# Computational notebook: redesigning a minibinder for a STAS/SEC14 domain-containing protein

The target was a STAS/SEC14 domain-containing protein from Povalibacter; the sequence shown may be one domain of it.

Target sequence: MPFDISQHPDYFVLRLTGTLVGEDLENVARAVQELEDAGPLLNRVTDLTGIELLNVAFPEVQTLADRRRSRHFARPVKSALLAHKPLHIGYARMFQSLNDNPFLQVRLVKSMDEALHWFSE

Starting binder sequence: MAKLTEEQQKRIFEKVKEKNPEIPDEEMEEYKEFIDKMFNGFSPPKIISDEYEDKMVKVLAKVVKEMYKDR

Predicted complex (target, then binder):
């Protein structure tokens, strides 16, 4: 699996690695939904820095955003997207731009420290 | 999965460029790699409407503008 979820007491880290296609993002979304259904609603970091190749196009990003739009969150959730490389930043900004779920706050961050600082606000 | 036609790709890219006149042509060519990836993954025989094309242009133009600001 080209992803891993590390759970901490107050947040989780979803780390993407290697080569991903649209089906991999569907699997990630399913895993995150299962985690959300099984426990407390946590802020999260999506770590894009380990991605070598992301073969995902506009329709696939739109589908992912639509899936998250249809999720009901009982309270606001902070979703930090960690990216350094231009192509990863492009995808992060695309997801941010396509997100219209008012309870899902999406922000691009440059470090884990930035994400954790944001979560404490 | 199908790729948009060359004419659609050219049209979308030029419109994204027009919405970002502050970005030098050299930089727009660097972002073209990202934009080109967006043209794949369409399910045939899906016909891209003018409305959908306008949505792609609007989103991609904003993303490219922010990539330029973030560099």
């Amino acid at each position: 699996m080209p992803f891993d979820i590390s759970q901490h007491p107050d947040y989780f880290v979803l780390r993407l690695t290697g080569t991903l296609v649209g089906e991999d993002l569907e699997n990630v979304a399913r895993a995150v939904q299962e985690l959300e259904d099984a426990g407390p609603l946590l802020n999260r970091v999506t770590d894009l820095t380990g991605i070598e190749l992301l073969n995902v196009a506009f329709p696939e990003v739109q589908t992912l955003a639509d899936r998250r739009r249809s999720r009901h969150f009982a309270r606001p959730v902070k979703s930090a997207l960690l990216a350094h490389k231009p192509l990863h930043i492009g995808y992060a900004r695309m997801f941010q731009s396509l997100n219209d779920n008012p309870f899902l706050q999406v922000r691009l961050v440059k470090s884990m420290d930035e994400a954790l600082h944001w979560f404490s606000e | 999965m199908a790729k948009l036609t060359e004419e659609q790709q050219k049209r979308i890219f030029e419109k994204v460029k027009e919405k970002n006149p502050e970005i030098p042509d050299e930089e727009m060519e660097e972002y073209k790699e990202f934009i080109d990836k967006m043209f794949n993954g369409f399910s045939p025989p899906k016909i891209i409407s003018d409305e959908y094309e306008d949505k792609m242009v609007k989103v991609l133009a904003k993303v490219v503008k922010e990539m330029y600001k973030d560099r």

Structures and outcomes alike were computed: a prediction model, not a laboratory assay, decided how each variant compared, and whether any of these designs really binds is unknown.

## 1. Lysine 37 to arginine, with lysine 55 to methionine

Against the starting design, lysine 37 to arginine with lysine 55 to methionine was predicted to leave the binder essentially unchanged. Lys37, on helix 2, had only grazed the target, whereas Arg37 rested against target Leu87. On helix 3, Lys55 gave up its hydrogen bond to target Gln62, and Met55 packed on target Phe58 instead. The binder's Tyr52 picked up a bond to Gln62, which may have offset the loss. Neither mutation was carried forward.

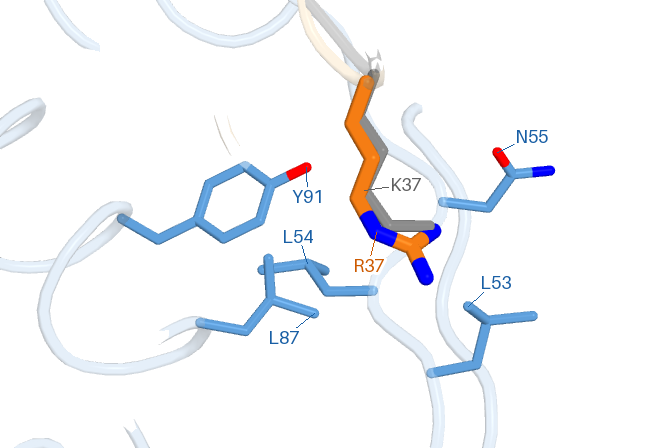
Close-up of lysine 37 to arginine, with the old side chain in gray, the new one in orange and target residues Leu53, Leu54, Asn55, Leu87 and Tyr91 in blue. In every panel, a dashed line is a polar contact in that particular model; some don't hold up in repeat predictions, and the text doesn't count them.

## 2. Phenylalanine 34 to aspartate, with tyrosine 52 to valine

Binding after phenylalanine 34 to aspartate and tyrosine 52 to valine was predicted to be far weaker. In the best design so far, still the starting one, Phe34 on helix 2 packed on target Leu87, Gly90 and Tyr91, while Tyr52 on helix 3 packed on target Phe58. The model could not place the variant reliably, so it offered no new contacts to read. A charged aspartate is a poor replacement for an aromatic ring in a greasy pocket, which probably contributed, but the pair was not separated. Both mutations were dropped.

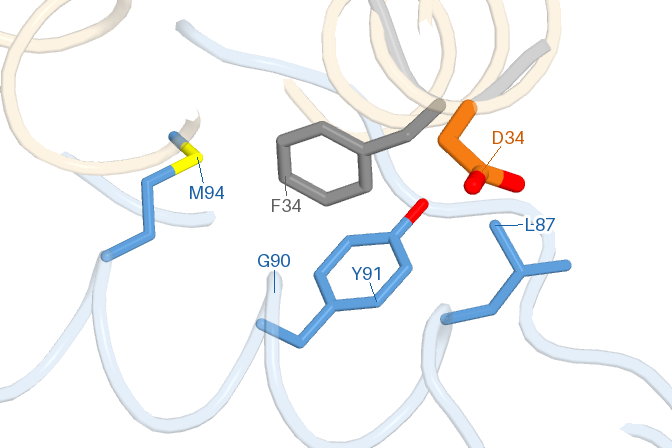
Close-up of phenylalanine 34 to aspartate, laid onto the earlier design's pose, with target residues Leu87, Gly90, Tyr91 and Met94.

## 3. Methionine 38 to phenylalanine, with phenylalanine 42 to leucine

The effect of methionine 38 to phenylalanine and phenylalanine 42 to leucine on target engagement was predicted to be a large reduction relative to the best design so far. Met38, on helix 2, had packed on target Ala57, Phe58, Tyr91 and Met94, and its backbone had hydrogen-bonded to the backbone of Phe58. Phe42, in the loop that follows, had packed on target Pro59. No trustworthy arrangement of the variant emerged. The bulkier ring at 38 may have fitted badly, though the loss at 42 could equally have mattered. The best design stayed as it was.

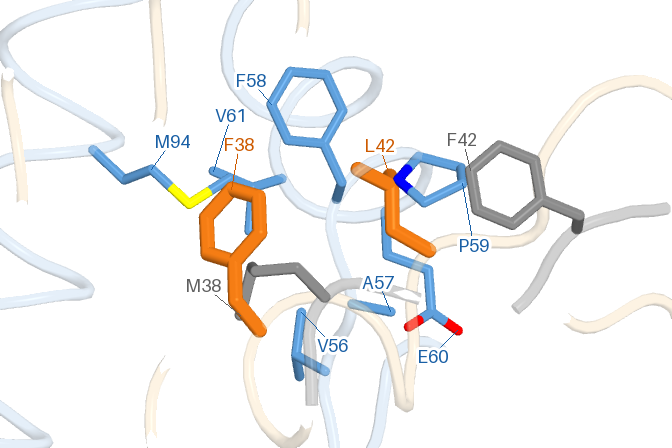
Close-up of methionine 38 to phenylalanine and phenylalanine 42 to leucine, laid onto the earlier design's pose, with target residues Val56, Ala57, Phe58, Pro59, Glu60, Val61 and Met94.

## 4. Tyrosine 52 to alanine, with leucine 60 to phenylalanine

Against the best design so far, tyrosine 52 to alanine with leucine 60 to phenylalanine was predicted to leave a poorer binder. Both positions lie on helix 3 and had packed on target Phe58. Ala52 made no lasting contact, while Phe60 kept Phe58 and added target Met94. Elsewhere, the binder's Lys55 lost its hydrogen bond to target Gln62. The small alanine probably left part of Phe58 uncovered, but the two mutations were not tested apart. Neither was kept.

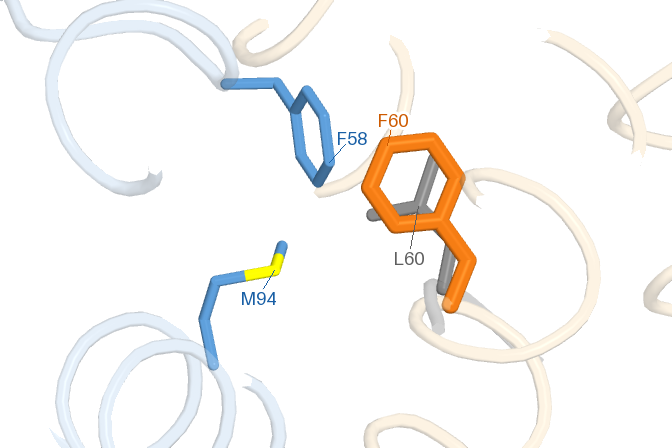
Close-up of leucine 60 to phenylalanine, with target residues Phe58 and Met94.

## 5. Phenylalanine 34 to histidine, with leucine 60 to tyrosine

Binding after phenylalanine 34 to histidine and leucine 60 to tyrosine was predicted to be far weaker. Phe34 had packed on target Leu87, Gly90 and Tyr91, and Leu60 on target Phe58. The predicted complex was too uncertain to show what replaced them. Both new side chains are more polar than the old ones, a plausible drawback at these greasy contacts, but the blame cannot be divided. The starting design remained the best.

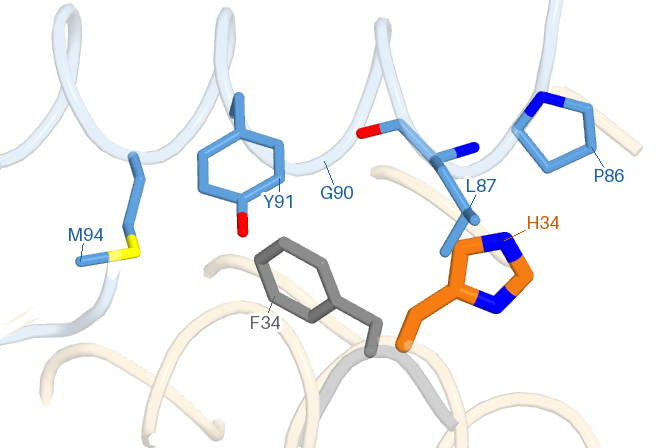
Close-up of phenylalanine 34 to histidine, laid onto the earlier design's pose, with target residues Pro86, Leu87, Gly90, Tyr91 and Met94.

## 6. Leucine 60 to valine

The effect of leucine 60 to valine on target engagement was predicted to be an improvement relative to the best design so far. Val60, still greasy but smaller, kept contact with target Phe58 and reached target Met94. Nearby, the binder's Phe34 exchanged contact with target Tyr91 for Met94, and Lys37 formed hydrogen bonds to target Asn55 and the backbone of target Leu54. The smaller side chain may have let the helices settle differently. Val60 was carried forward.

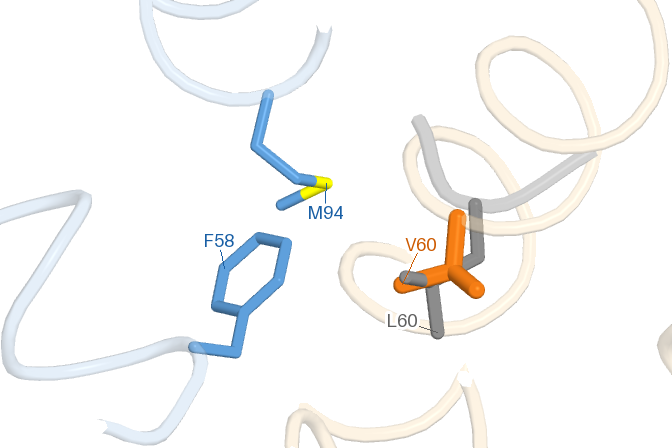
Close-up of leucine 60 to valine, with target residues Phe58 and Met94.

## 7. Methionine 38 to arginine

Against the best design so far, methionine 38 to arginine was predicted to leave a much poorer binder. Met38 had packed on target Ala57, Phe58, Tyr91 and Met94, with a backbone-to-backbone hydrogen bond at Phe58. The arginine variant had no dependable pose. A long, positively charged side chain was probably unwelcome in this largely greasy patch. Met38 was retained.

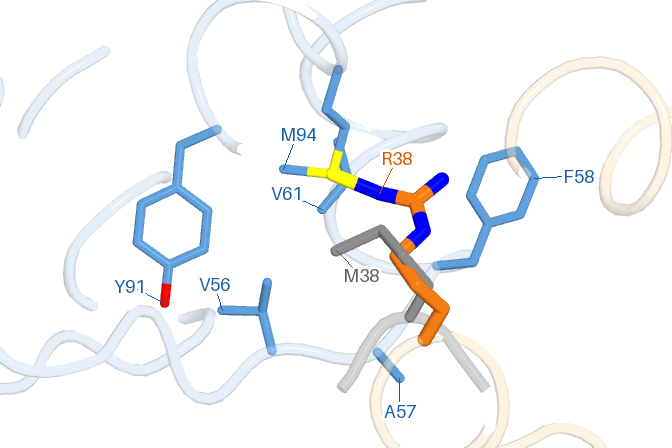
Close-up of methionine 38 to arginine, with target residues Val56, Ala57, Phe58, Val61, Tyr91 and Met94.

## 8. Methionine 38 to glutamine, with aspartate 70 to glutamate

Binding after methionine 38 to glutamine and aspartate 70 to glutamate was predicted to be stronger. Gln38 still packed on target Ala57 and Met94, and its side chain hydrogen-bonded to target Tyr91 and the backbone of target Phe58. At the far end of helix 3, Asp70 had formed a salt bridge with target Arg93; Glu70 formed one with target Lys110 instead and packed on target Pro86 and Ile89. Gln38 is polar but uncharged, so it could add hydrogen bonds while keeping some packing. The gain belongs to the pair, and both mutations were carried forward.

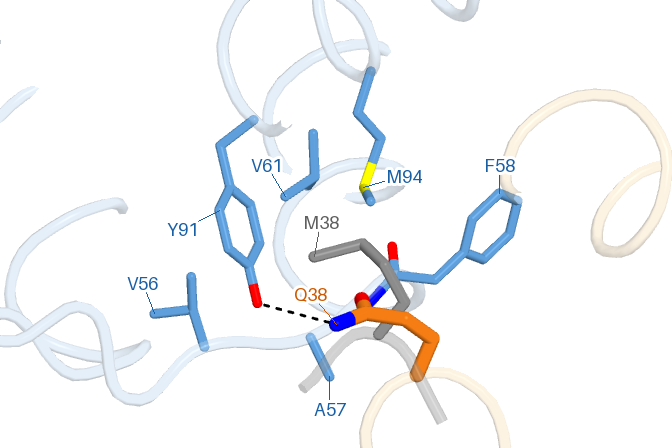
Close-up of methionine 38 to glutamine, with target residues Val56, Ala57, Phe58, Val61, Tyr91 and Met94.

## 9. Valine 60 to leucine, with valine 63 to alanine

The effect of valine 60 to leucine and valine 63 to alanine on target engagement was predicted to be an improvement relative to the best design so far. In that design Val60 only skimmed target Phe58; the restored Leu60 packed on Phe58 and target Met94. One turn along helix 3, Val63 had packed on target Gly90 and Met94, while Ala63 packed on Gly90 and Arg93. The binder's Phe34 also regained contact with Gly90 and Met94. A larger side chain at 60 and a smaller one at 63 may have suited each other, but neither was tested alone here. Both were kept, returning position 60 to its original leucine.

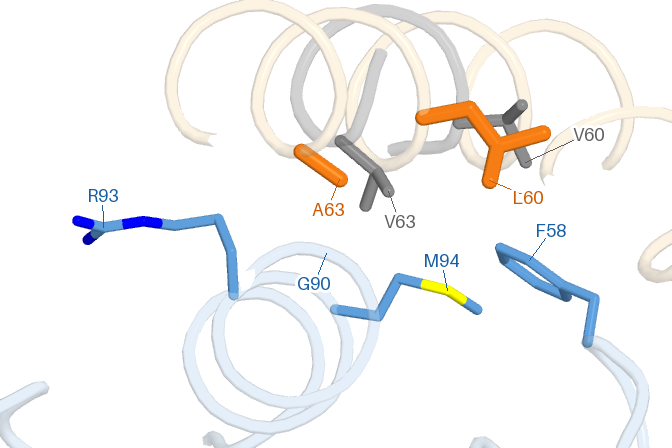
Close-up of valine 63 to alanine and valine 60 to leucine, with target residues Phe58, Gly90, Arg93 and Met94.

## 10. Methionine 56 to serine

Against the best design so far, methionine 56 to serine was predicted to leave a poorer binder. Met56, on helix 3, packed on target Phe58. Ser56 still touched that ring, but the binder's Leu60 lost its own contact with it. Serine is smaller and more polar, so it probably offered less greasy cover. Met56 was retained.

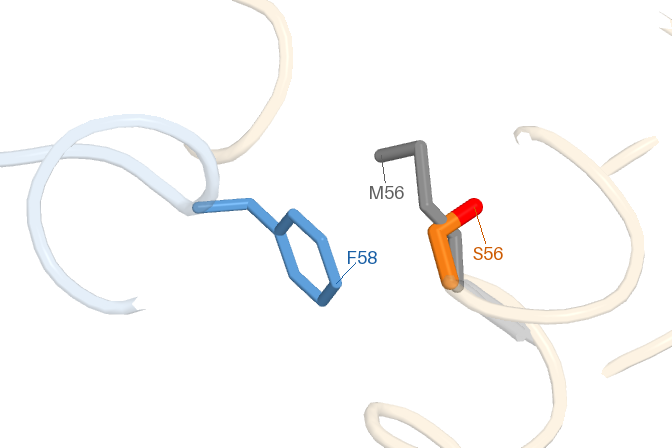
Close-up of methionine 56 to serine, with target residue Phe58.

## 11. Lysine 37 to alanine, with methionine 67 to leucine

Binding after lysine 37 to alanine and methionine 67 to leucine was predicted to be far weaker. Lys37 had made only light contact, whereas Met67, on helix 3, had packed on target Pro86 and Gly90. With no reliable pose for the variant, the contacts do not explain the size of the drop or say which mutation caused it. Both were dropped.

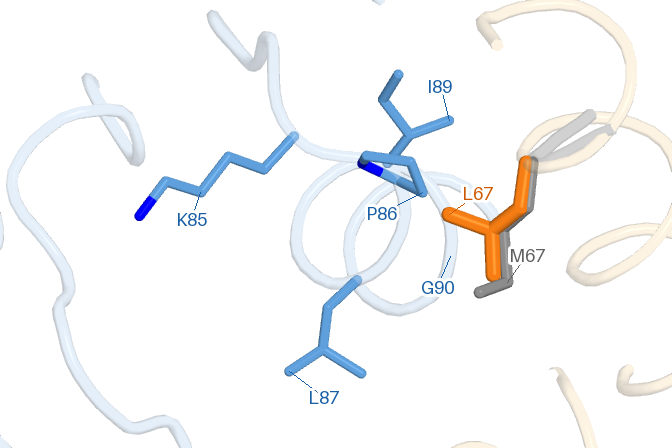
Close-up of methionine 67 to leucine, laid onto the earlier design's pose, with target residues Lys85, Pro86, Leu87, Ile89 and Gly90.

## 12. Glycine 41 to tyrosine, with valine 59 to isoleucine

The effect of glycine 41 to tyrosine and valine 59 to isoleucine on target engagement was predicted to be a large reduction relative to the best design so far. Gly41, in the loop after helix 2, had brushed target Pro59. Val59, on helix 3, had packed on target Phe58, Met94, Ser97 and Leu98. The variant's placement was not credible enough to interpret. Both mutations added bulk, which may have caused crowding, but their effects remain entangled. Neither was kept.

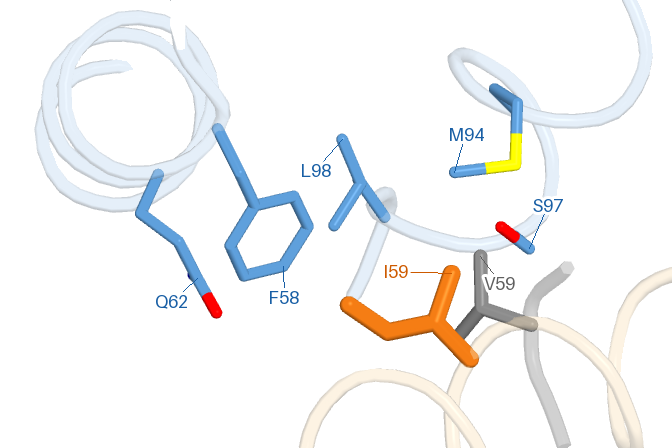
Close-up of valine 59 to isoleucine, with target residues Phe58, Gln62, Met94, Ser97 and Leu98.

## 13. Glutamate 66 to aspartate

Against the best design so far, glutamate 66 to aspartate was predicted to leave the binder about the same. Glu66, on helix 3, packed on target Ile89 and Arg93 and formed a salt bridge with Arg93. The shorter Asp66 lost Ile89 but kept both the packing and the salt bridge at Arg93. Preserving the negative charge probably preserved most of what mattered. Glu66 stayed in the best design.

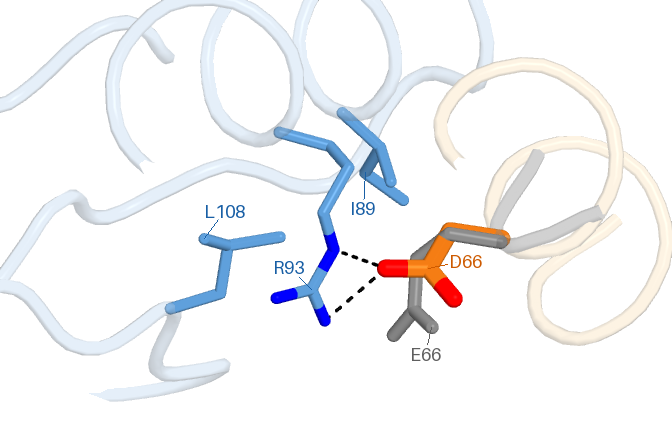
Close-up of glutamate 66 to aspartate, with target residues Ile89, Arg93 and Leu108.

## 14. Alanine 63 to aspartate

Binding after alanine 63 to aspartate was predicted to be far weaker. Ala63 had packed on target Gly90 and Arg93. Although aspartate might have been expected to attract Arg93, the model found no convincing pose. Placing a charge in this close-packed spot probably cost more than any attraction returned. Ala63 was retained.

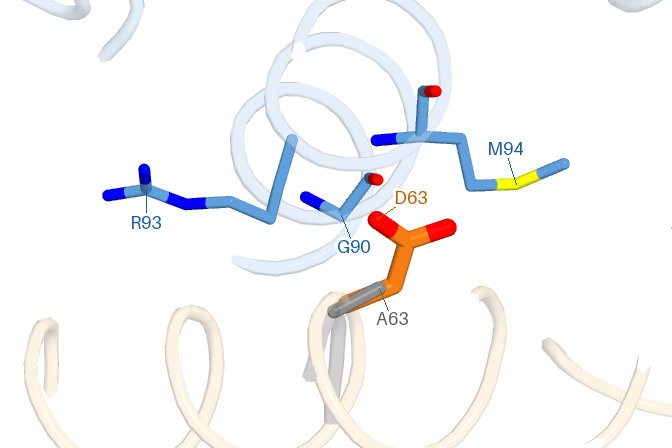
Close-up of alanine 63 to aspartate, laid onto the earlier design's pose, with target residues Gly90, Arg93 and Met94.

## 15. Glutamine 38 to aspartate

The effect of glutamine 38 to aspartate on target engagement was predicted to be a large reduction relative to the best design so far. Gln38 packed on target Tyr91 and Met94; its side chain hydrogen-bonded to Tyr91 and the backbone of target Phe58, and its own backbone bonded to that of Phe58. None of this could be confirmed for Asp38, whose pose was unclear. Its shorter, negatively charged side chain was probably a poor substitute. Gln38 stayed.

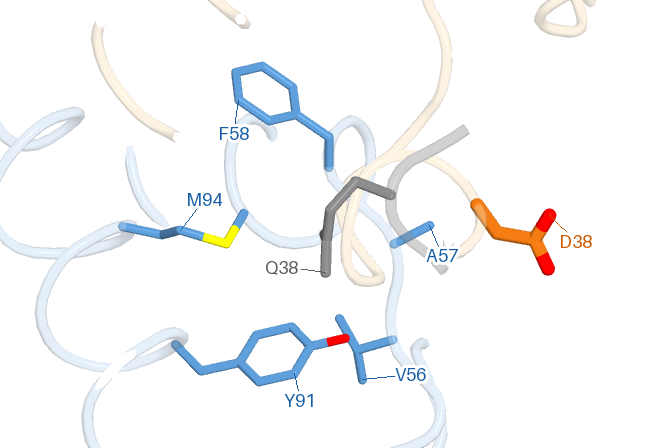
Close-up of glutamine 38 to aspartate, laid onto the earlier design's pose, with target residues Val56, Ala57, Phe58, Tyr91 and Met94.

## 16. Alanine 63 to phenylalanine

Against the best design so far, alanine 63 to phenylalanine was predicted to leave a much poorer binder. Ala63 sat against target Gly90 and Arg93, and no firm pose was found with phenylalanine in its place. The large ring probably had too little room there. Ala63 was retained again.

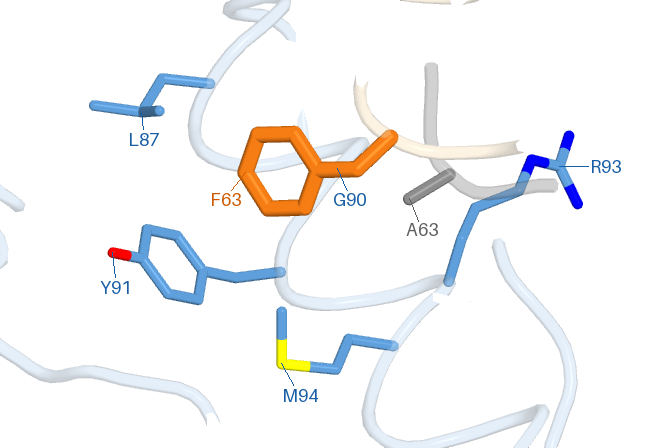
Close-up of alanine 63 to phenylalanine, with target residues Leu87, Gly90, Tyr91, Arg93 and Met94.

## 17. Leucine 60 to phenylalanine, with alanine 63 to valine

Binding after leucine 60 to phenylalanine and alanine 63 to valine was predicted to be far weaker. Phe60 kept target Phe58 but lost Met94; Val63 kept target Gly90 and Arg93 and gained Met94. The binder's Phe34 lost Gly90. These modest exchanges do not account for so large a drop, though the added bulk at both positions may have disturbed the fit. Neither mutation was kept.

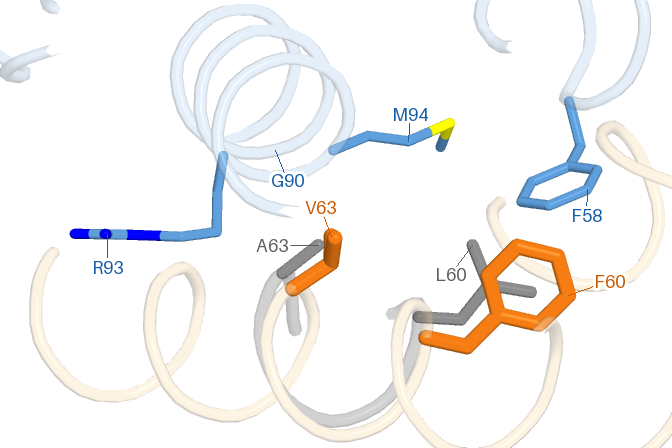
Close-up of alanine 63 to valine and leucine 60 to phenylalanine, with target residues Phe58, Gly90, Arg93 and Met94.

## 18. Phenylalanine 34 to methionine, with lysine 62 to arginine

The effect of phenylalanine 34 to methionine and lysine 62 to arginine on target engagement was predicted to be comparable to the best design so far. Phe34 had packed on target Leu87, Gly90, Tyr91 and Met94; Met34 held only Leu87. On helix 3, Lys62 had packed on target Arg93. Arg62 placed its positive charge near that same residue but hydrogen-bonded to target Ser97, which may have helped balance the losses. Neither mutation was carried forward.

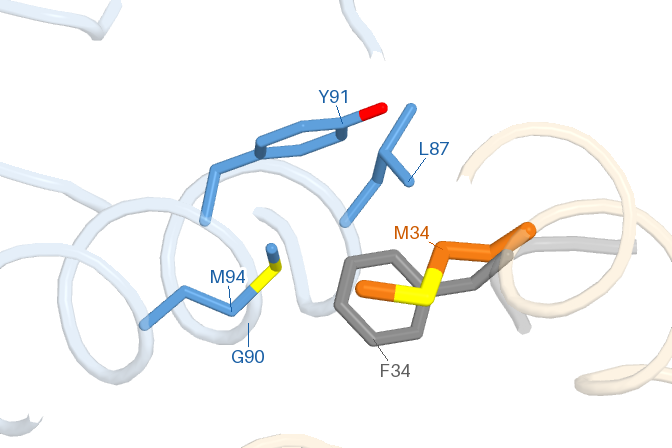
Close-up of phenylalanine 34 to methionine, with target residues Leu87, Gly90, Tyr91 and Met94.

## 19. Phenylalanine 34 to alanine

Against the best design so far, phenylalanine 34 to alanine was predicted to leave a much poorer binder. Phe34 had packed on target Leu87, Gly90, Tyr91 and Met94, and the alanine variant gave no secure pose. Alanine is probably too small to fill the space left by the ring. Phe34 was retained.

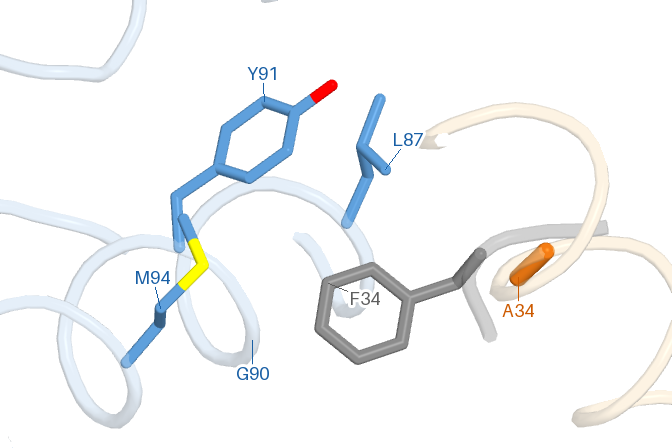
Close-up of phenylalanine 34 to alanine, with target residues Leu87, Gly90, Tyr91 and Met94.

## The overall best design

The best design was the one reached in variant 9, predicted to be a far better binder than the starting design. It differs from the start by methionine 38 to glutamine, valine 63 to alanine and aspartate 70 to glutamate.

Final binder sequence: MAKLTEEQQKRIFEKVKEKNPEIPDEEMEEYKEFIDKQFNGFSPPKIISDEYEDKMVKVLAKAVKEMYKER

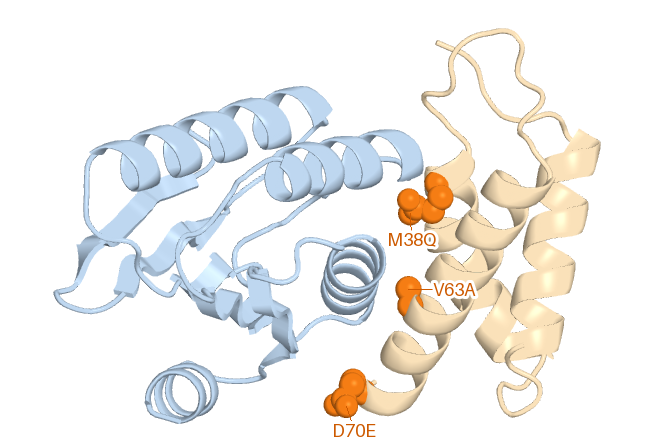
The whole final complex, with the target in pale blue, the binder in pale orange and the side chains that differ from the start as orange spheres.

## What this target wants from a binder

The predictions favor a greasy core on two binder helices, with selected polar contacts around it. Position 34 needs a large greasy side chain against target Leu87, Gly90, Tyr91 and Met94: phenylalanine served best, methionine was tolerated alongside a change at 62, and alanine failed alone. Aspartate and histidine also fared badly there, each in a pair.

Position 38 favors an uncharged side chain that can pack and, ideally, hydrogen-bond near target Phe58 and Tyr91. Glutamine did well, though it arrived with Glu70; arginine and aspartate each failed alone.

Around target Phe58, Met56 is worth keeping, and leucine or valine suits position 60, depending on its neighbors. Aromatic residues at 60 appeared only in losing pairs. Position 63, near target Gly90 and Arg93, favors small, uncharged alanine; aspartate and phenylalanine should be avoided.

At the edge, a negative charge at 66 suits target Arg93, and glutamate or aspartate will do. Glu70 can pair with target Lys110, although its separate contribution is unresolved.